Q: What surface does this 65-residue minibinder cover on its target, the YbjN domain-containing protein from Hypericibacter? Here are the two starting sequences.
Target: MALFLAGLAPLCPPALAFDAPKGSRLDSALYKPSAELLKSLLNDEHVQSKIDHEGDLEVTFHGNDVAFEGWIVLDKLDDGKIWNLRFTAPVPASEVQGMDQDSLMLFANNWNRDEIAIKLYVDDEGVLQTEHDLAAQFGLNPQEFQENGIRLYESALARLVDHLAEARGGGSGADNGSSGSSNGSSGGSGSSSNSTPPPGNGNEQPQKSTAQPDQGEGI
Starting binder: MNELLKEFRKRVLTKGQKMGPDQFYKLLNHSFDYYYPRLSPEDQADLEALYEELKERKERRFERR

In silico complex, binder last:
């Protein structure tokens, strides 16, 4: 009973849609994702952002006192529909000072093994990168975006900063017991990993599998 | 390195990391077209070199599956 499909035509004439017979089911309303909506929700959380020239959000995230300059990328289907919100930021070089590439790879593997909230990887330039994904193909709940997007990501960044400081020998312990307590709903972070970029079927395909390799548009 | 060149590199590598070929080429080309006219001619040559480097690196990944 996915009432959120709002019957057949969830078009809201100005007053009539809100006369829906089951008002209590409107407390989970879903909105069409847009950069403007996301920026407004970030502003409510006092997180600085701007919409960049590609229509994604440049965001200054914080883990403790450390600024992570990153993005929320609005991943789109071929028809322009947004299907995924991808939080991503490189770890600042100061936070990994003195760690060689083998240490970063081991750290990332151990984090991904032990933590639920976000994934880490070392990119082709040896930079430690962070990622968190929210599915958005069927709409965006503002509270979910703020709690399971922004707050979860920044909370994970704070733990990441603490764990990195320990790895460098800084000695400020992070509590490792927090991973299970904050997280009922985000079990599926970033699962659009490398499972077959099935041929992106371009048309009207619901975006479960990512990656349509041949949507090339000439400019 | 010029700050605009650093921005270009960071943008393509970070946003483009998880993109498939069609999305990646769009990002790469659109970013190039944005930064190129904002650079001096000397830095434009550096951007051209960086564009080819990032493109070739990503193409090796697309082939390696």
């Amino acid at each position: 009973m996915a009432l959120f499909l709002a019957g057949l035509a969830p078009l809201c004439p100005p007053a009539l849609a809100f006369d829906a017979p089951k008002g209590s089911r409107l407390d989970s309303a879903l909105y069409k994702p847009s950069a403007e909506l996301l920026k407004s929700l970030l502003n409510d959380e006092h997180v600085q952002s701007k919409i960049d020239h590609e229509g994604d959000l440049e965001v200054t995230f914080h883990g403790n006192d450390v600024a992570f300059e990153g993005w929320i990328v609005l991943d789109k289907l071929d028809d322009g529909k947004i299907w995924n919100l991808r939080f991503t930021a490189p770890v600042p070089a100061s936070e990994v000072q003195g760690m060689d590439q083998d240490s970063l790879m081991l750290f990332a593997n151990n984090w991904n093994r032990d933590e639920i909230a976000i994934k880490l990887y070392v990119d082709d330039e040896g930079v430690l990168q962070t990622e968190h994904d929210l599915a958005a193909q069927f709409g965006l709940n503002p509270q979910e975006f703020q709690e399971n997007g922004i707050r979860l990501y920044e909370s994970a960044l704070a733990r990441l900063v603490d764990h990195l400081a320990e790895a460098r020998g800084g000695g400020s312990g992070a509590d490792n017991g927090s991973s299970g307590s904050s997280n009922g709903s985000s079990g599926g972070s970033g699962s659009s990993s490398n499972s077959t970029p099935p041929p992106g079927n371009g048309n009207e395909q619901p975006q479960k599998s990512t990656a349509q390799p041949d949507q090339g548009e000439g400019i | 390195m010029n700050e605009l060149l650093k921005e270009f590199r960071k943008r393509v590598l970070t946003k483009g990391q998880k993109m498939g070929p069609d999305q990646f080429y769009k990002l790469l080309n659109h970013s190039f077209d944005y930064y190129y006219p904002r650079l001096s001619p000397e830095d434009q040559a550096d951007l051209e070199a960086l564009y080819e480097e990032l493109k070739e690196r990503k193409e090796r990944r697309f082939e390696r599956r």

A: It lies across a strand-rich face with acidic edges. The target's W71, V73, T88, P90 and Y121 give that face a partly nonpolar middle, while D52, E54, D56 and E58 form one acidic cluster and D123, D124 and E125 another. Binder helix 1 supplies most of the contacts, with help from the loop after it and from helices 2 and 3. Everything said here about structure and binding is computed, not measured in a laboratory.

Q: Take L13R on helix 1 together with D22E on helix 2. How does that variant fare?

A: It is predicted to be harmless, with no clear change, so the starting design remains the running best. L13 packs on the target's E125; R13 packs on D123 and E125 and forms salt bridges with both. E22, however, brings a negative charge close to the target's D78, where D22 had no steady contact. The gain and the repulsion may offset each other, though the pair can't be separated.

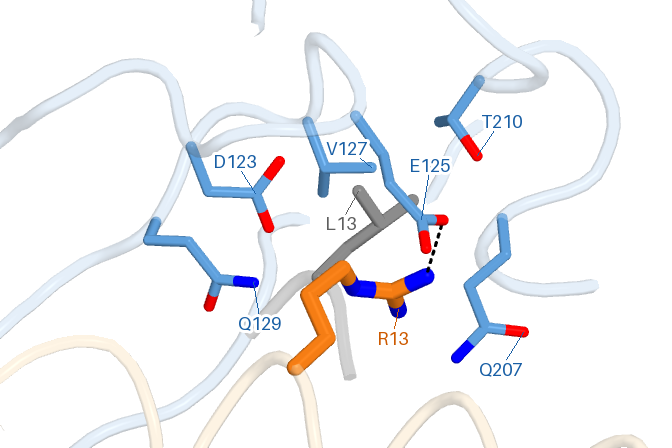
L13R in close-up, with the old side chain gray, the new one orange and target residues, including D123 and E125, blue. These views use one predicted model apiece and draw its polar contacts as dashes; the text goes by what most predictions agree on, which may be fewer bonds.

Q: Next is Y35H, a single mutation on helix 2.

A: The prediction puts it ahead, and H35 is carried forward. The contacts say little about why: Y35 only grazes the target's H53, and so does H35. The pose shifts a little, H30 loses its H-bond to the target's E54, and E7 ends up near E58, a like charge. None of that accounts for the gain.

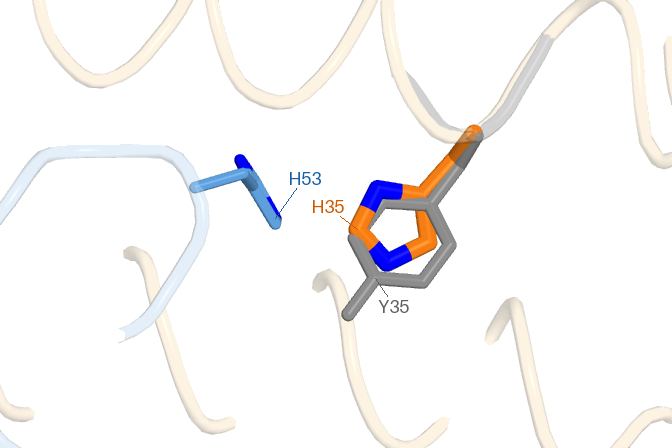
Y35H beside the target's H53, with the old binder laid onto the new pose.

Q: What about Q23D on helix 2 with R61S on helix 3?

A: No clear change is predicted, and the running best stays. Q23's side chain H-bonds to the backbone of the target's K76, and R61 forms a salt bridge with D124. D23 and S61 hold no steady contact with the target. Both lost contacts lie toward the edge of the interface, so they may contribute little.

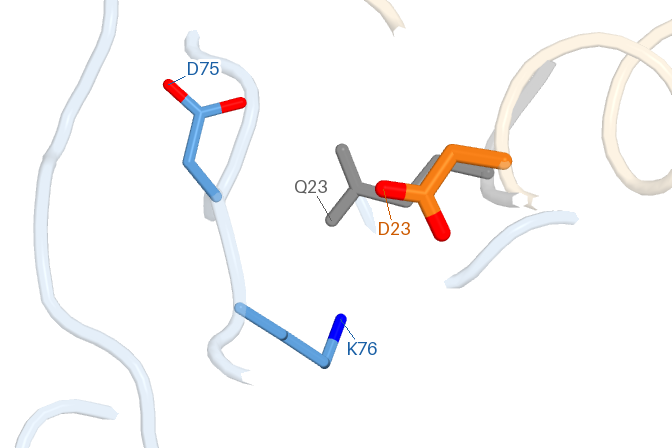
Q23D in close-up, with the target's D75 and K76.

Q: K18 sits in the loop between helices 1 and 2. What does K18F do?

A: It is disfavored by the calculation, so K18 stays. The lysine packs on the target's R86, Y121 and E131 and forms a salt bridge with E131. F18 still packs on all three but has no charge to offer E131. Losing that charge pairing is the likely cost.

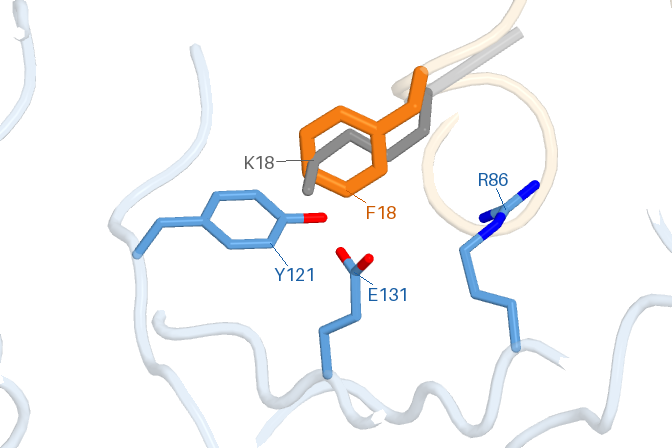
K18F in close-up, with the target's R86, Y121 and E131.

Q: And K18F again, this time with K10R on helix 1?

A: This variant also comes out behind, and neither mutation is kept. F18 again lacks the salt bridge to the target's E131. K10 H-bonds to the backbone of E69 and packs on W71 and P90, whereas R10 only brushes W71 and P90. K18F is unfavorable by itself, so this result doesn't show what K10R does alone.

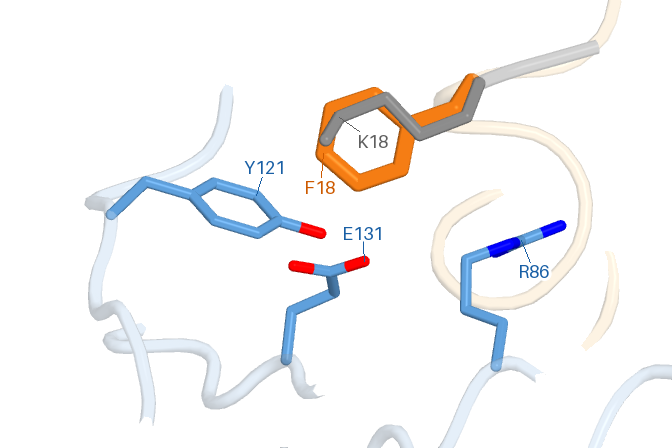
K18F in the variant that also carries K10R, with the target's R86, Y121 and E131.

Q: Now T14V, in the middle of helix 1, with D22N on helix 2.

A: The pair is predicted to be helpful and becomes the running best. V14 packs on the target's W71 and T88 just as T14 did, but with a fully nonpolar side chain. N22 gains an H-bond to D78, and Q23 now packs on K76. Either mutation could be responsible: valine suits a spot beside tryptophan, and a neutral amide suits a place near an aspartate.

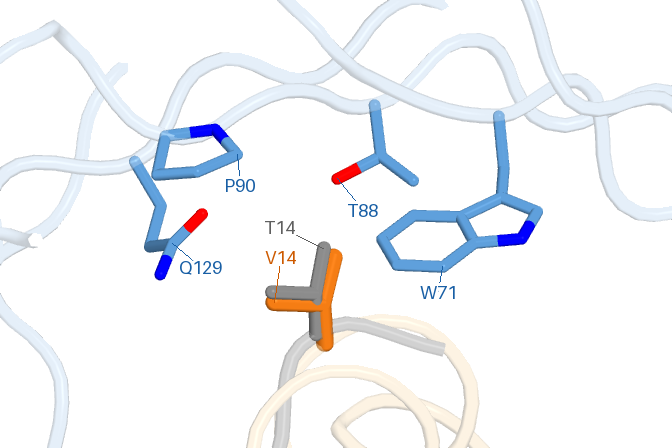
T14V in close-up, with the target's W71, T88, P90 and Q129.

Q: Try R9L on helix 1 with Q23V on helix 2.

A: It falls far behind in the prediction and is dropped. R9 forms a salt bridge with the target's E125, while Q23 packs on K76 and H-bonds to its backbone. The variant's placement on the target is too uncertain for its new contacts to be read. Both mutations swap a polar side chain for a nonpolar one, and losing R9's charge opposite E125 may matter, but the two effects can't be told apart.

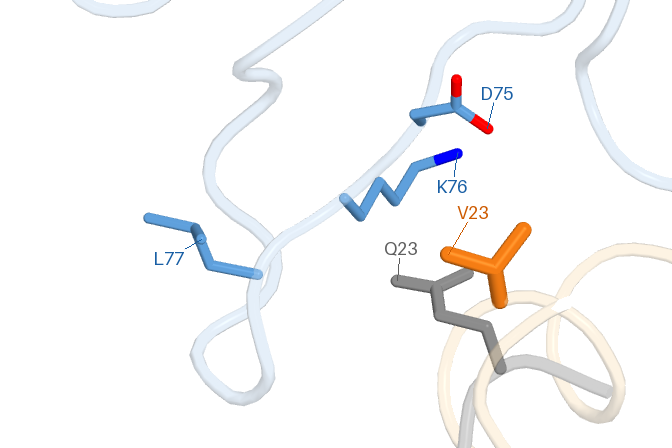
Q23V in close-up, with the variant laid onto the earlier design's pose and the target's D75, K76 and L77 drawn.

Q: What does K10F do on its own?

A: It is strongly disfavored, and K10 remains. The lysine's H-bond to the backbone of the target's E69 and its packing on W71 and P90 all vanish; F10 finds no steady contact. The pose shifts, and V14, K15 and K18 each lose some packing as well. A bulky, nonpolar ring seems poorly suited to this spot.

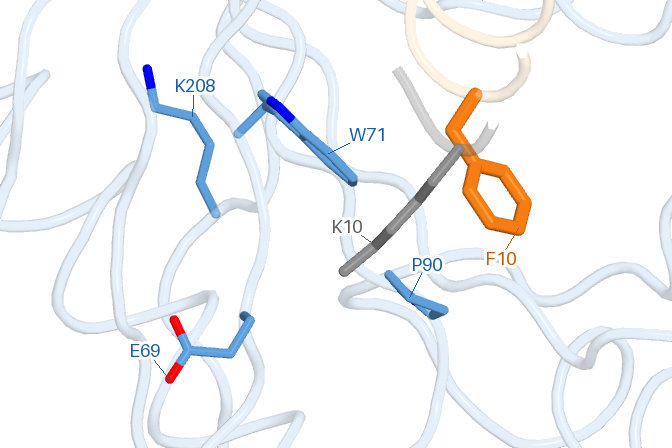
K10F in close-up, with the target's E69, W71, P90 and K208.

Q: How about V14H with N22D, which puts the original aspartate back at 22?

A: This one comes out behind, so V14 and N22 stay. H14 actually touches more of the target than V14: it packs on W71, T88, A89, P90 and Q129 and H-bonds to T88 and Q129. Meanwhile D22 trades an H-bond to D78 for a like charge nearby, and K10 loses its H-bond to the backbone of E69. The repulsion at D78 may contribute, but the contacts don't settle which mutation costs more.

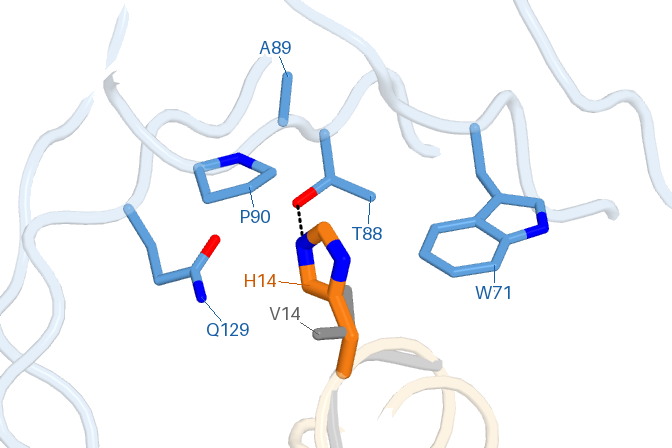
V14H in close-up, with the old binder laid onto the new pose and target residues including W71, T88 and Q129.

Q: Next, R11H on helix 1 with S31F on helix 2.

A: The calculation puts this variant far behind, and it isn't kept. R11 forms salt bridges with the target's D52, E54 and E58 and packs on H53 and W71. H11 keeps only E54, through an H-bond and packing. At 31, serine and phenylalanine alike make only slight contact. Loss of a firm positive charge among three acids is the likelier cause, though S31F isn't tested alone.

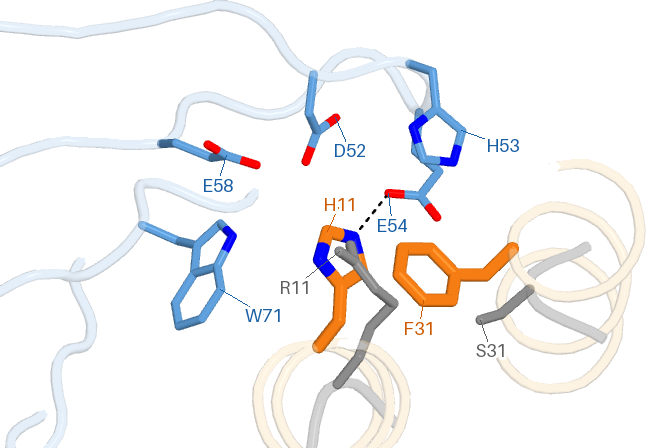
R11H and S31F in close-up, with the target's D52, H53, E54, E58 and W71.

Q: Back to the loop: K18G?

A: It is predicted to be harmful, and K18 holds its place. Without a side chain, G18 just grazes the target's R86, giving up the packing on Y121 and E131 along with the salt bridge to E131. K10's H-bond to the backbone of E69 is lost too. As with K18F, the missing charge is a plausible reason.

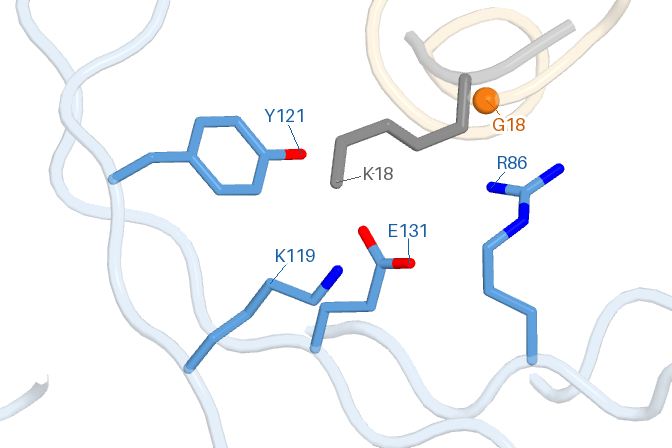
K18G in close-up, with the target's R86, K119, Y121 and E131.

Q: And K18P, combined with L27V on helix 2?

A: That variant lands far behind and is set aside. It again removes the lysine that pairs with the target's E131, and it trims L27, which packs on E54. The predicted placement is too unsure to show what P18 or V27 touches. The lost charge at 18 probably hurts, but the share due to L27V is unknown.

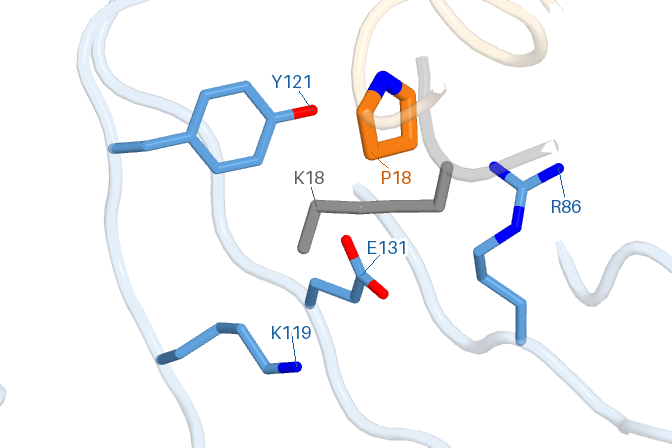
K18P in close-up, with the target's R86, K119, Y121 and E131.

Q: K15R on helix 1 keeps the positive charge. How does it do alongside S31T?

A: Poorly: the pair is far behind in the prediction, and K15 stays. K15 forms salt bridges with the target's D52, E54 and D56 and packs on D56, W71 and V73. R15 retains only the salt bridge with D52, plus the H-bond from its own backbone to R86. T31 gains an H-bond to E54. Perhaps the larger arginine fits less well here, though the pairing leaves some doubt.

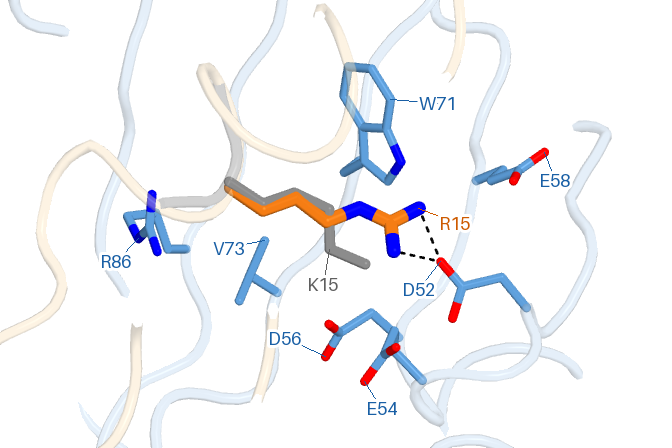
K15R in close-up, with the old binder laid onto the new pose and target residues including D52, E54, D56 and W71.

Q: E7 lies near the start of helix 1. What if it becomes serine, E7S?

A: No clear change is predicted, so E7 stays. The mutation removes a negative charge sitting close to the target's E58, and S7 makes no steady contact of its own. R11 picks up packing on E54. The repulsion was probably weak to begin with.

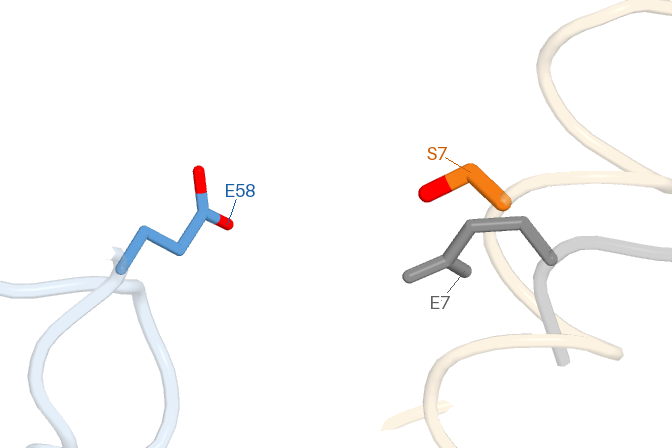
E7S in close-up, with the target's E58.

Q: Now L13S on helix 1 with Y34W on helix 2.

A: The calculation favors this pair, which becomes the running best. S13 still packs on the target's E125 and adds an H-bond to it, something leucine's side chain can't do. W34 packs on H53, as Y34 did, with a larger aromatic surface. Both changes are plausible contributors, and neither is isolated.

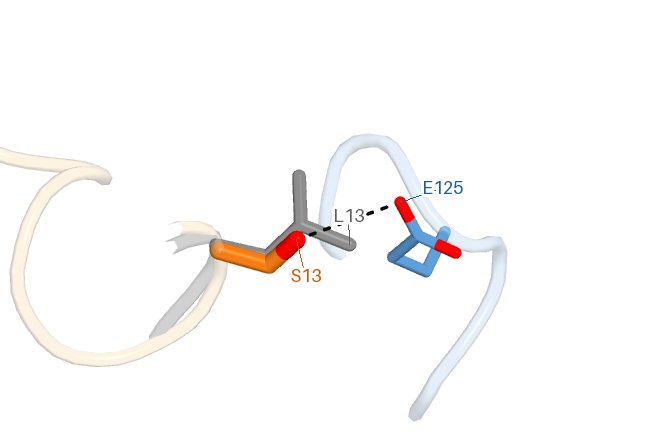
L13S beside the target's E125, with the old binder laid onto the new pose.

Q: Would a larger polar residue work there? Consider S13Y with R57H on helix 3.

A: The variant comes out behind, so S13 and R57 remain. Y13 packs on the target's D123 and E125, and its side chain H-bonds to the backbone of D124. But H57 exchanges R57's salt bridge with E125 for an H-bond to D124, and R9, R11 and V14 each lose some packing. The weaker positive charge at 57 may be part of the cost; Y13's part is unclear.

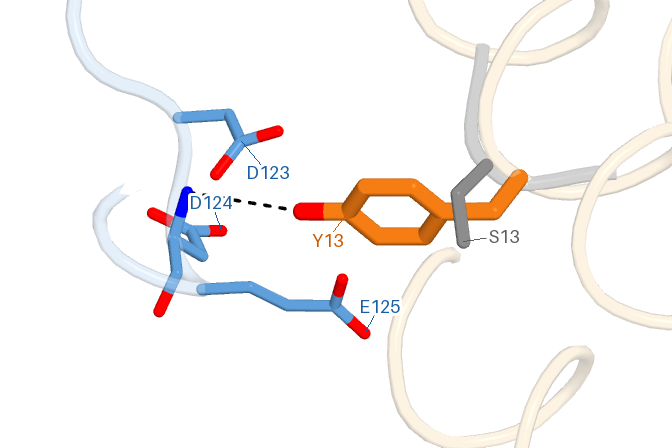
S13Y in close-up, with the target's D123, D124 and E125.

Q: What about reversing the charge with K10E, plus R65Q at the far end of the binder?

A: It is predicted to be harmless, with no clear change, and the running best stands. E10 gives up the H-bond to the backbone of the target's E69 and the packing on P90 but still packs on W71. Residue 65 has no steady contact before or after. It seems position 10 can do without the lysine's charge when another flexible, polar chain replaces it.

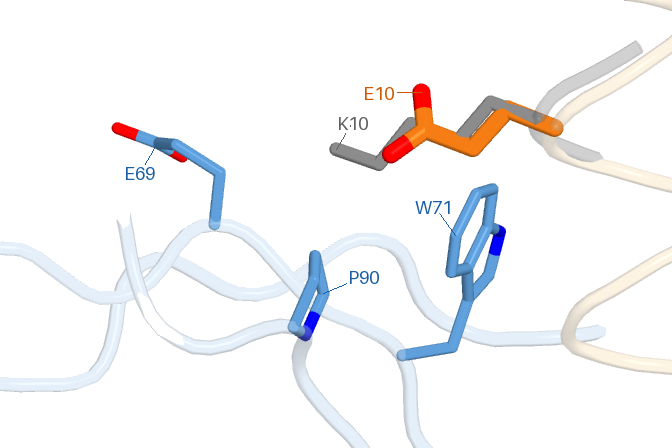
K10E in close-up, with the target's E69, W71 and P90.

Q: Then K15S on helix 1 with R61M on helix 3?

A: It is strongly disfavored, and neither mutation is kept. K15 has salt bridges to the target's D52, E54 and D56, and R61 has one to D124. Serine is short and uncharged, and methionine is uncharged too. The variant has no reliable placement, so its contacts can't be read, but losing K15's charge is the likelier problem, since R61S was harmless alongside Q23D.

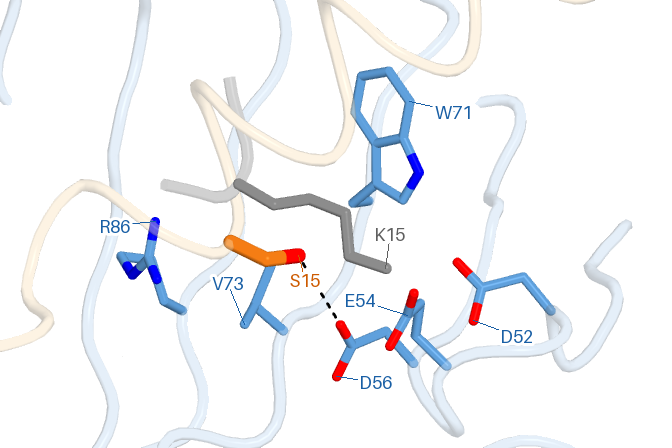
K15S in close-up, with target residues including D52, E54, D56, W71 and R86.

Q: Which design is best overall, then?

A: The one carrying L13S, T14V, D22N, Y34W and Y35H, which is predicted to be far ahead of the starting design.
Final binder: MNELLKEFRKRVSVKGQKMGPNQFYKLLNHSFDWHYPRLSPEDQADLEALYEELKERKERRFERR

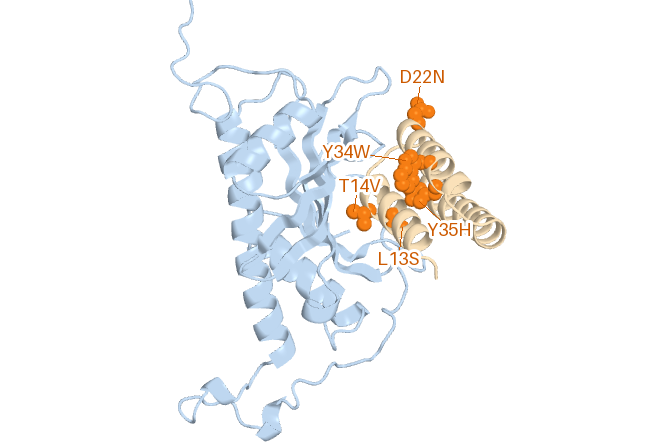
The whole final complex, with the target pale blue, the binder pale orange and the side chains that differ from the start shown as orange spheres.

Q: So what does this target want from a binder?

A: Above all, the predictions favor positive charge placed against its acids. K18, facing E131, is the clearest case: phenylalanine and glycine each fall behind alone, and proline does so alongside L27V. K15 and R11 serve the cluster of D52, E54, D56 and E58. K15 looks specific, since even arginine fares badly there, though every test of these two positions came with a second mutation. R9 and R57 pair with E125, and their replacements also fall behind, with the same caveat.

Between the charges, a small nonpolar residue such as V14 suits W71 and T88. Position 10, also near W71, tolerates glutamate but not phenylalanine. At the edges, S13 near E125, N22 near D78 and an aromatic residue at 34 against H53 all belong to favored pairs, so their separate shares are unknown. H35 helps by itself, for reasons the contacts don't reveal.

What to avoid is stripping charge from the central lysines and arginines, or setting a bulky nonpolar ring at position 10. Negative charge near D78 is best avoided too, though the evidence there is weaker. Nor is a longer list of contacts enough: H14 touched more of the target than V14, yet its variant still fell behind.